# Mutating a minibinder against a cysteine-rich DPF motif protein

A lone methionine sits among the leucines and valines of the binding site on cysteine-rich DPF motif domain-containing protein 1, from Apocrita. A 64-residue minibinder against this target was changed one mutation at a time, each made in the running best. The structures and binding outcomes described here were all computed, and none was measured.

Target sequence: MTPRSGGTFACSFCSLKEHYDYKGTRPPFARQLVYLEECYVMKDPFSLPSRGEVLVLGGDCSTCGHAVCLGCSIFYTKRFCPKCASSNMHNLPNKLHGKISKLSTKQADF

Starting binder: MDLEEFKKLVATGQYEKARKLFNTFSDSELEELFAEYGLAYKPENREFHFRQLYFMYRQMLKNQ

Predicted starting complex, target first:
């Protein structure tokens, strides 16, 4: 198991690229926060260091493993990228189908 | 909840107006919204959640 130091988060489905300071469920610099899944987290650039505030960038697709930002992902019990969500649409609630279609169309570039 | 107006305020860089609008949203509305992104919502951390949502929409617009 490798150490979890900072690195570069790059969304596989848009141009979002940022450094992250932590990947996991419980960032050491923001102890009030616990995430439902492992997330890429950066220190909030608008916060004073003593406040320990953070921003979540995204996570990994539970199916393909590619990094995907919050805006490109579909979350239902697990995080999915647009491609995997579209392929698994029958198992996802109907209320999410509109969002999945919009995200998939953005990638298809009509 | 007027999420579309919030997105407009973020898109035009109106941070303080976006913050004020966000603070009119109920805790239950915000809990549902953040759950859609796989994020927990806690009322005691409302300012954190505002910054998260503002940053997220700002990045989405910047990278479109």
């Amino acid at each position: 198991m490798t150490p979890r130091s900072g690195g570069t988060f790059a969304c596989s489905f848009c141009s979002l690229k940022e450094h992250y300071d932590y990947k996991g469920t419980r960032p050491p610099f923001a102890r009030q926060l616990v995430y439902l899944e492992e997330c890429y987290v950066m220190k909030d650039p608008f916060s004073l260091p003593s406040r320990g505030e953070v921003l979540v960038l995204g996570g990994d697709c539970s199916t393909c493993g590619h990094a995907v930002c919050l805006g490109c992902s579909i979350f239902y019990t697990k995080r999915f990228c647009p491609k995997c969500a579209s392929s698994n649409m029958h198992n996802l609630p109907n209320k999410l189908h509109g969002k999945i279609s919009k995200l998939s169309t953005k990638q298809a570039d009509f | 909840m007027d999420l579309e107006e919030f997105k407009k305020l973020v898109a035009t860089g109106q941070y303080e107006k976006a913050r004020k609008l966000f603070n009119t949203f109920s805790d239950s509305e915000l809990e549902e919204l953040f759950a859609e992104y796989g994020l927990a919502y806690k009322p005691e951390n409302r300012e954190f959640h505002f910054r998260q949502l503002y940053f997220m929409y700002r990045q989405m617009l910047k990278n479109q």

## Y37L

Binder Y37, in helix 3, rested against target L70 and made a backbone hydrogen bond to target R79. By the model's reckoning, the Y37L variant was about as good a binder as the starting design, which stayed the running best. Leucine lost the L70 contact but preserved the hydrogen bond, so the tyrosine ring seemed dispensable here.

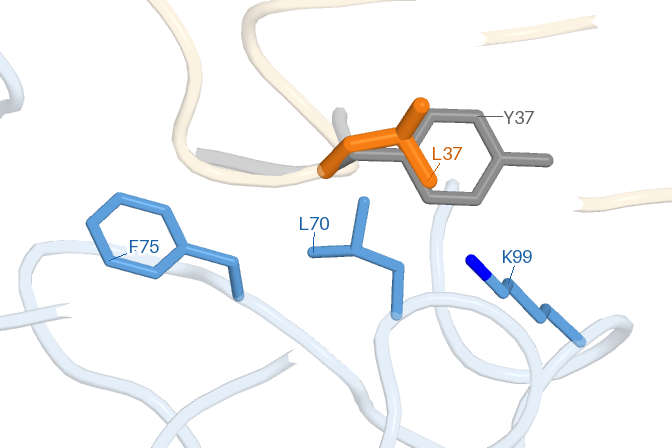
Y37L beside target L70, F75 and K99, with the old side chain in gray, the new one in orange and target residues in blue. Each close-up shows one of several predicted models, with close polar atoms joined by dashes; the text goes by what most predictions agree on, which may be fewer bonds.

## K42T

K42T shortened a binder loop lysine that only grazed target Q32. Predicted engagement of the target was essentially unchanged, and the mutation was not kept. Threonine found no lasting partner, suggesting that the lysine had contributed little. Elsewhere, binder F55 gained contact with target F46 and binder Q64 with target A108, without evident benefit.

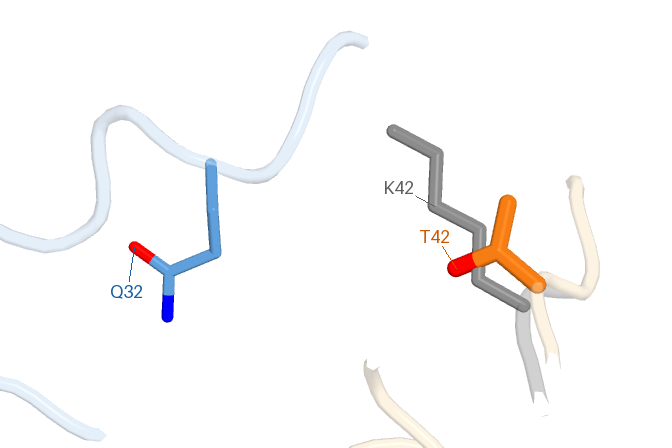
K42T shown with target Q32.

## L39Q

Binder L39 lay in a loop against target V56. Placed in the running best, L39Q shifted predicted binding unfavorably and was dropped. The variant could not be positioned reliably on the target, so its contacts are unknown. A polar amide was probably a poor substitute for leucine beside a hydrophobic valine.

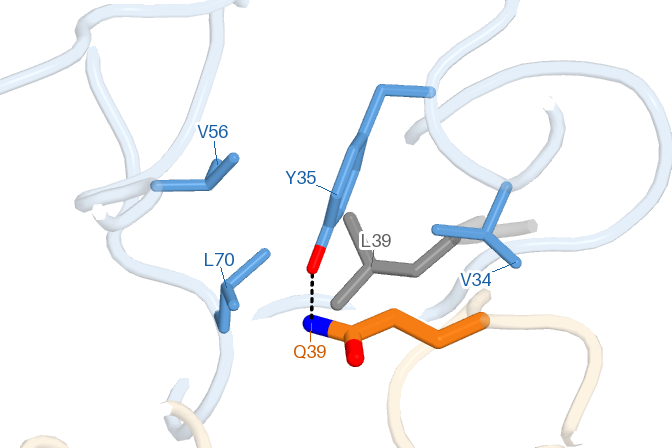
L39Q near target V34, Y35, V56 and L70.

## A35W

A35W put a tryptophan in binder helix 3, where alanine had just brushed target F75. The model rated this variant level with the running best, so alanine stayed. The new ring reached target L36 and F75, while binder N63 lost its packing against target S15. The gain and loss may have offset each other.

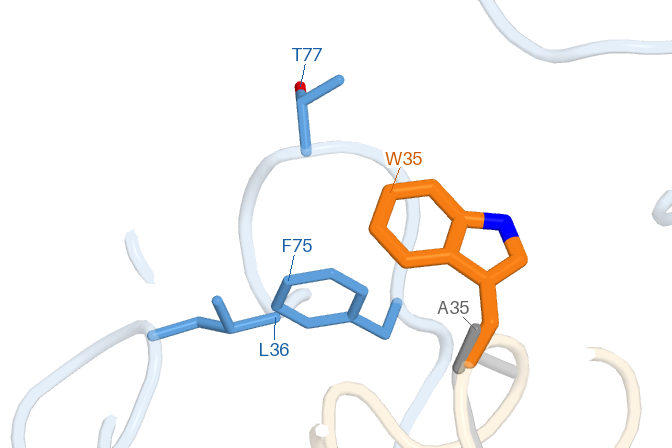
A35W alongside target L36, F75 and T77.

## F55W

F55W enlarged a ring in binder helix 4 that sat on the target's strand residues M42, L55 and L57. Modelled engagement intensified, and this variant became the running best. Tryptophan touched the same residues, so new partners did not explain the gain. Its broader ring probably covered this hydrophobic patch more fully.

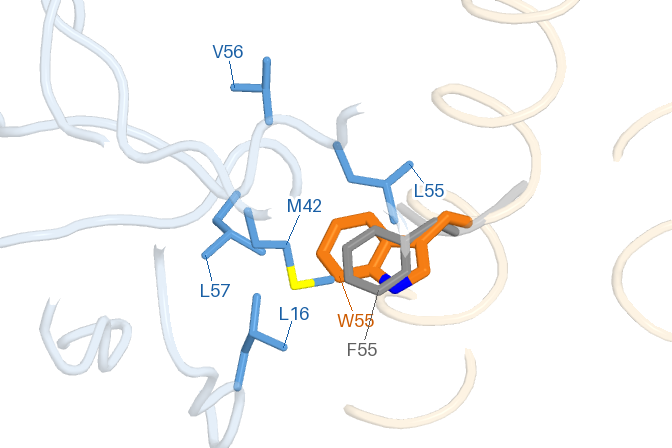
F55W among target L16, M42, L55, V56 and L57.

## Q52R

Binder Q52, in helix 4, lay against target L55 and V56 and hydrogen-bonded to the V56 backbone. Q52R shifted computed binding sharply for the worse and was discarded. No dependable arrangement of the complex emerged. Arginine is longer and charged, and it likely could not reproduce glutamine's close fit against the strand.

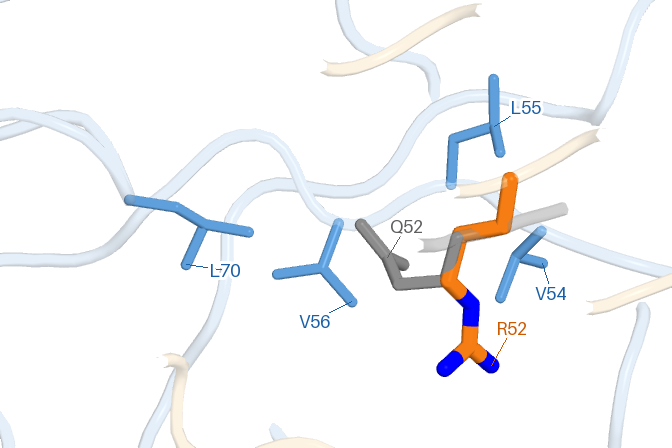
Q52R with target V54, L55, V56 and L70.

## M56Y

M56Y replaced a methionine in binder helix 4 that touched target L70. The variant was predicted to bind more weakly than the running best and was set aside.

Tyrosine contacted target C69, L70 and G71 and hydrogen-bonded to the G71 backbone, while binder W55 reached target F46. However, binder Q59, M60 and N63 lost contact with target L16, G71 and C14, respectively. The stiff ring may have won its local contacts by displacing the end of the helix.

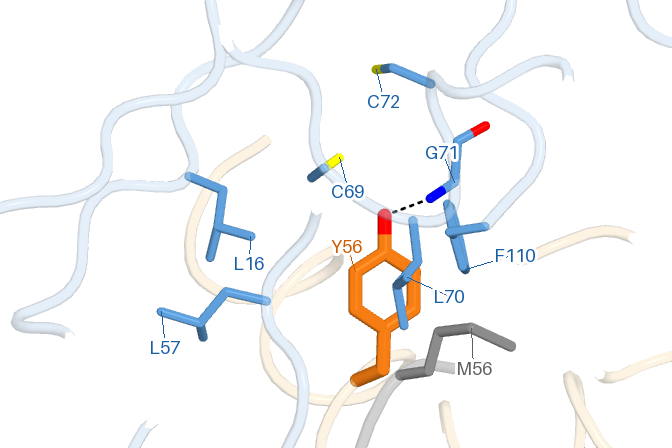
M56Y and its surroundings, including target C69, L70 and G71.

## Y37H

Y37H swapped in histidine for the helix 3 tyrosine that met target L70 and bonded through its backbone to target R79. Predicted engagement waned, so tyrosine stayed. Like leucine earlier, histidine kept the hydrogen bond and lost L70, so the contacts do not explain their different outcomes. Histidine's greater polarity may have mattered, although the binder now also carried F55W.

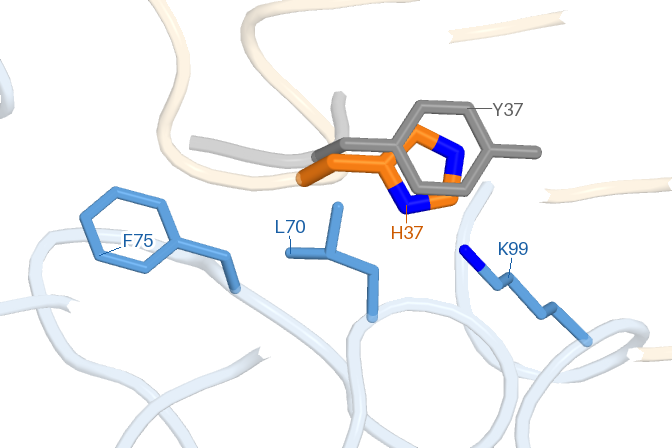
Y37H beside target L70, F75 and K99.

## N45I

Binder N45, a loop residue, leaned on target Q32. Introducing N45I left computed binding about where it was, and the mutation was not carried forward. Isoleucine touched the same glutamine, suggesting that this contact did not depend on a polar side chain.

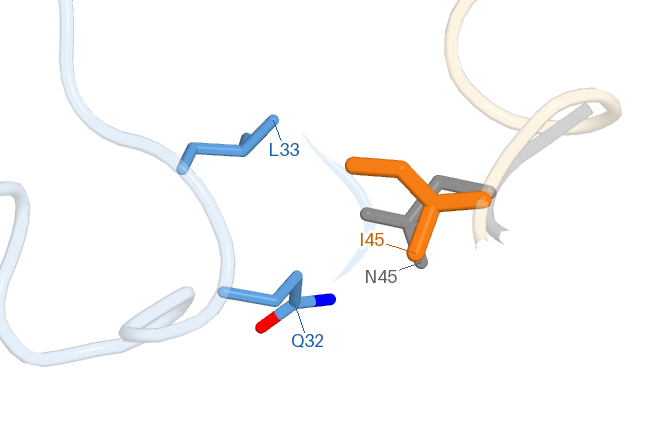
N45I next to target Q32 and L33.

## Q64S

Q64S trimmed the binder's last residue, which skimmed target A108, D109 and F110. In the model, the variant bound about as well as the running best and did not replace it. Serine made only a glancing contact with target K106. The binder's tip was probably too loosely engaged to matter much.

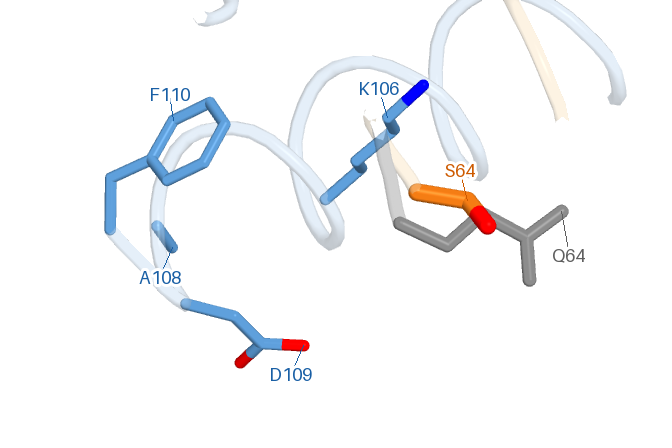
Q64S with target K106, A108, D109 and F110.

## Y57S

Y57S removed a ring from binder helix 4 that rested on F110, the target's terminal residue. Computed engagement held roughly steady, and the running best kept its tyrosine. Serine had no consistent contact with the target, so the pairing of rings appeared to add little in this design.

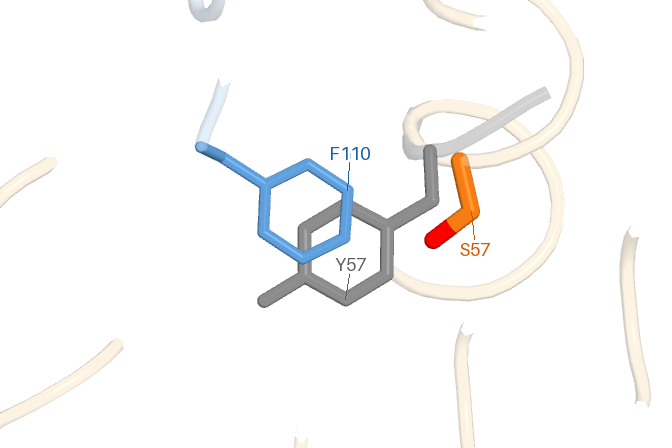
Y57S beside target F110.

## W55L

Binder W55 covered target M42, L55 and L57. W55L caused a large unfavorable shift in predicted binding and was rejected.

The binder moved on the target, and the new leucine touched target D44 instead. Binder R51 lost its salt bridge to D44, and binder Q52 lost both its packing against target L55 and its hydrogen bond to target V56. New contacts from binder M60 to target L70 and F110 did not compensate. A large aromatic residue at position 55 probably helped seat the whole helix.

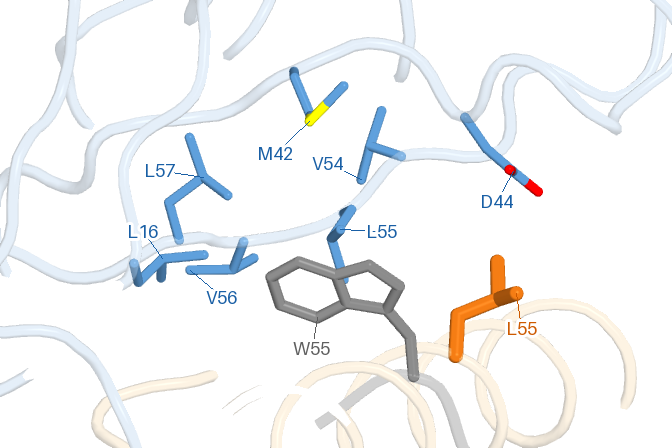
W55L with nearby target residues, including M42, D44, L55 and L57.

## G38W

G38W placed tryptophan at a binder loop glycine that made only faint contact with target L36, F75 and R79. The model judged this variant a far weaker binder than the running best, and glycine stayed. The prediction offered no trustworthy placement to inspect. Tryptophan may have been too bulky, or the loop may have needed a backbone shape that glycine adopts easily.

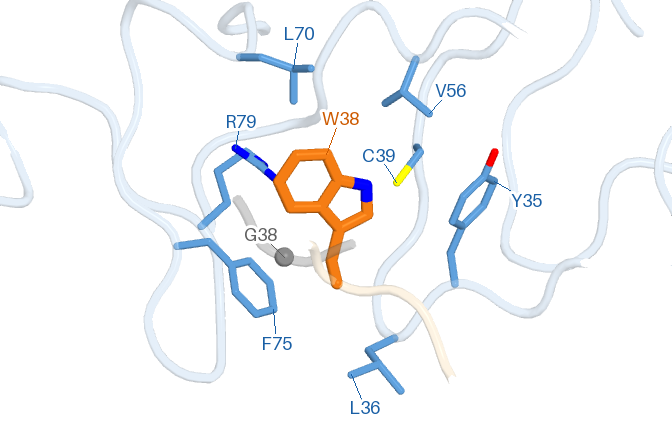
G38W amid target residues including L36, F75 and R79.

## F48M

F48M exchanged a ring for a flexible chain in binder helix 4, where phenylalanine contacted target L33 and V54 in the running best. Predicted engagement strengthened, and F48M joined F55W in the new running best. Methionine kept L33 and touched target E53 in place of V54. It may have followed this surface more comfortably while remaining hydrophobic.

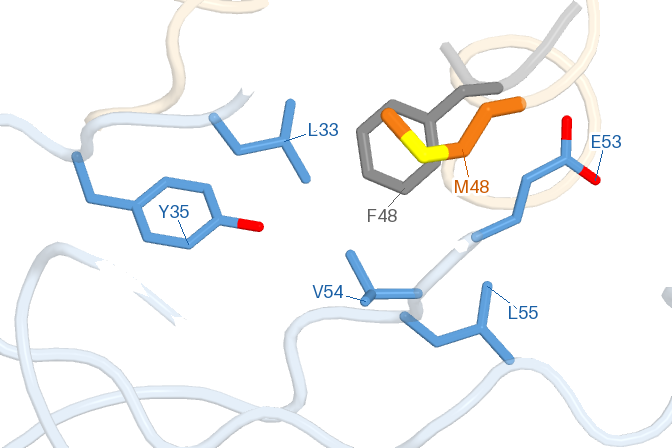
F48M near target L33, Y35, E53, V54 and L55.

## A40I

Binder A40 sat in a loop, scarcely reaching target V34. Added to the running best, A40I shifted modelled binding favorably and was carried forward with F48M and F55W. Isoleucine settled against target L36. Its larger, branched side chain likely buried hydrophobic surface that alanine could not reach.

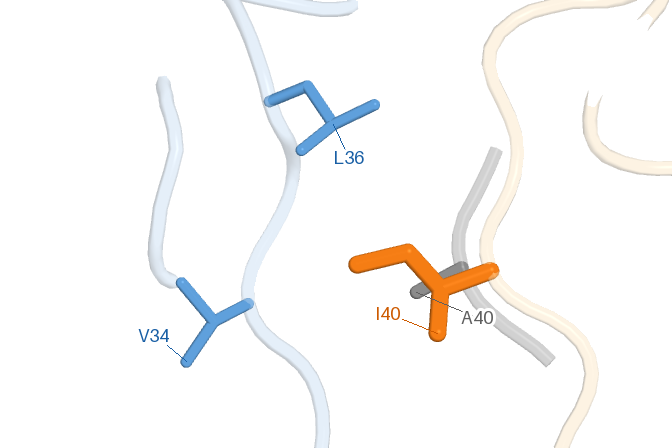
A40I alongside target V34 and L36.

## W55F

W55F restored the original phenylalanine where binder W55 now touched target L16, M42, L55 and L57. The variant was a weaker predicted binder than the running best, so tryptophan remained.

Phenylalanine held only target L55 and L57. Binder N63 also lost target L16, although binder M48 gained target V54. Together with F55W and W55L, this suggested that the patch rewarded a broad aromatic surface.

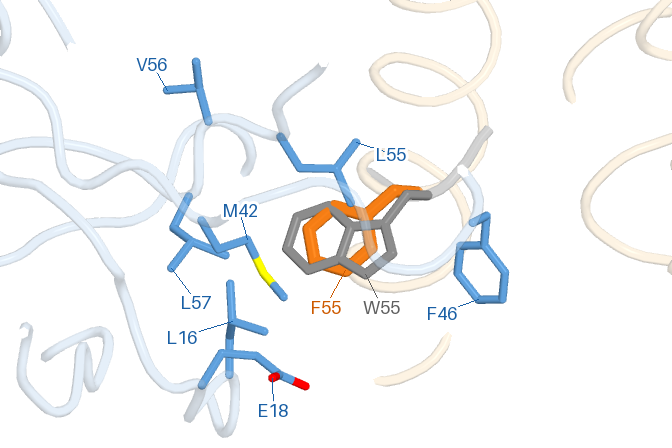
W55F with surrounding target residues, including L16, M42, L55 and L57.

## Y57S with A40I and F48M

Y57S was made again, now in a binder carrying A40I and F48M, with Y57 still against target F110. Predicted engagement weakened, and the mutation was dropped. Serine again lacked a stable partner, but this time binder N63 also lost contact with target L16. The tyrosine may have helped steady the end of helix 4 in this design, so its value seemed to depend on the rest of the sequence.

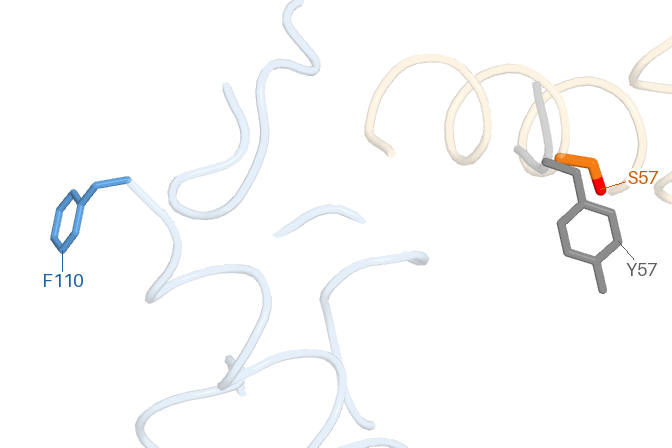
Y57S shown with target F110.

## The final design

The best design overall combined A40I, F48M and F55W. It was predicted to bind far better than the starting design, and its interface was modelled with confidence.

Final binder: MDLEEFKKLVATGQYEKARKLFNTFSDSELEELFAEYGLIYKPENREMHFRQLYWMYRQMLKNQ

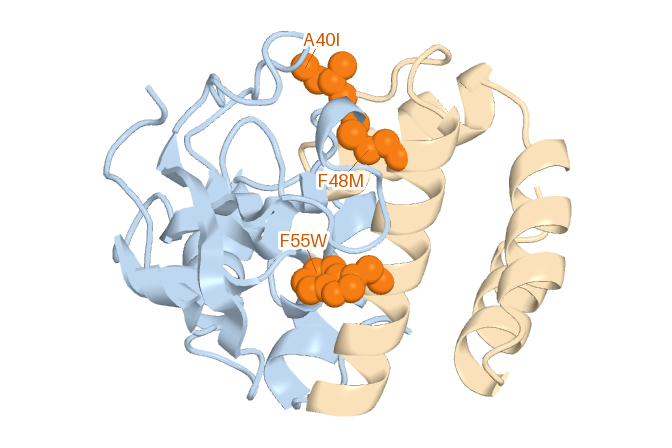
The whole final complex, with the target in pale blue, the binder in pale orange and the side chains changed by A40I, F48M and F55W as orange spheres.

## What this target wants from a binder

The predictions favored a helix laid across the target's hydrophobic strands. At binder position 55, tryptophan was the best residue tried, covering target L16, M42, L55 and L57. Methionine was preferred to phenylalanine at binder position 48, by target L33 and E53, and to tyrosine at position 56, by target L70.

Polar contacts accompanied this packing. Binder Q52 hydrogen-bonded to the backbone of target V56. Binder R51 formed salt bridges with target D44 and E53, and binder N63 hydrogen-bonded to target S15, though neither was mutated to test its importance.

In the binder loop after helix 3, the predictions favored glycine at 38, leucine at 39 against target V56, and isoleucine at 40 against target L36. They also supported keeping binder Y57 against target F110 in the final design. The mutations tried at binder positions 35, 42, 45 and 64 made little difference.

The changes to avoid most, according to the predictions, were leucine at binder position 55, arginine at 52 and tryptophan at 38. Glutamine at 39 and histidine at 37 were also disfavored. Extra contacts alone were a poor guide: added bulk appeared to help where it met hydrophobic surface without disturbing the rest of the interface.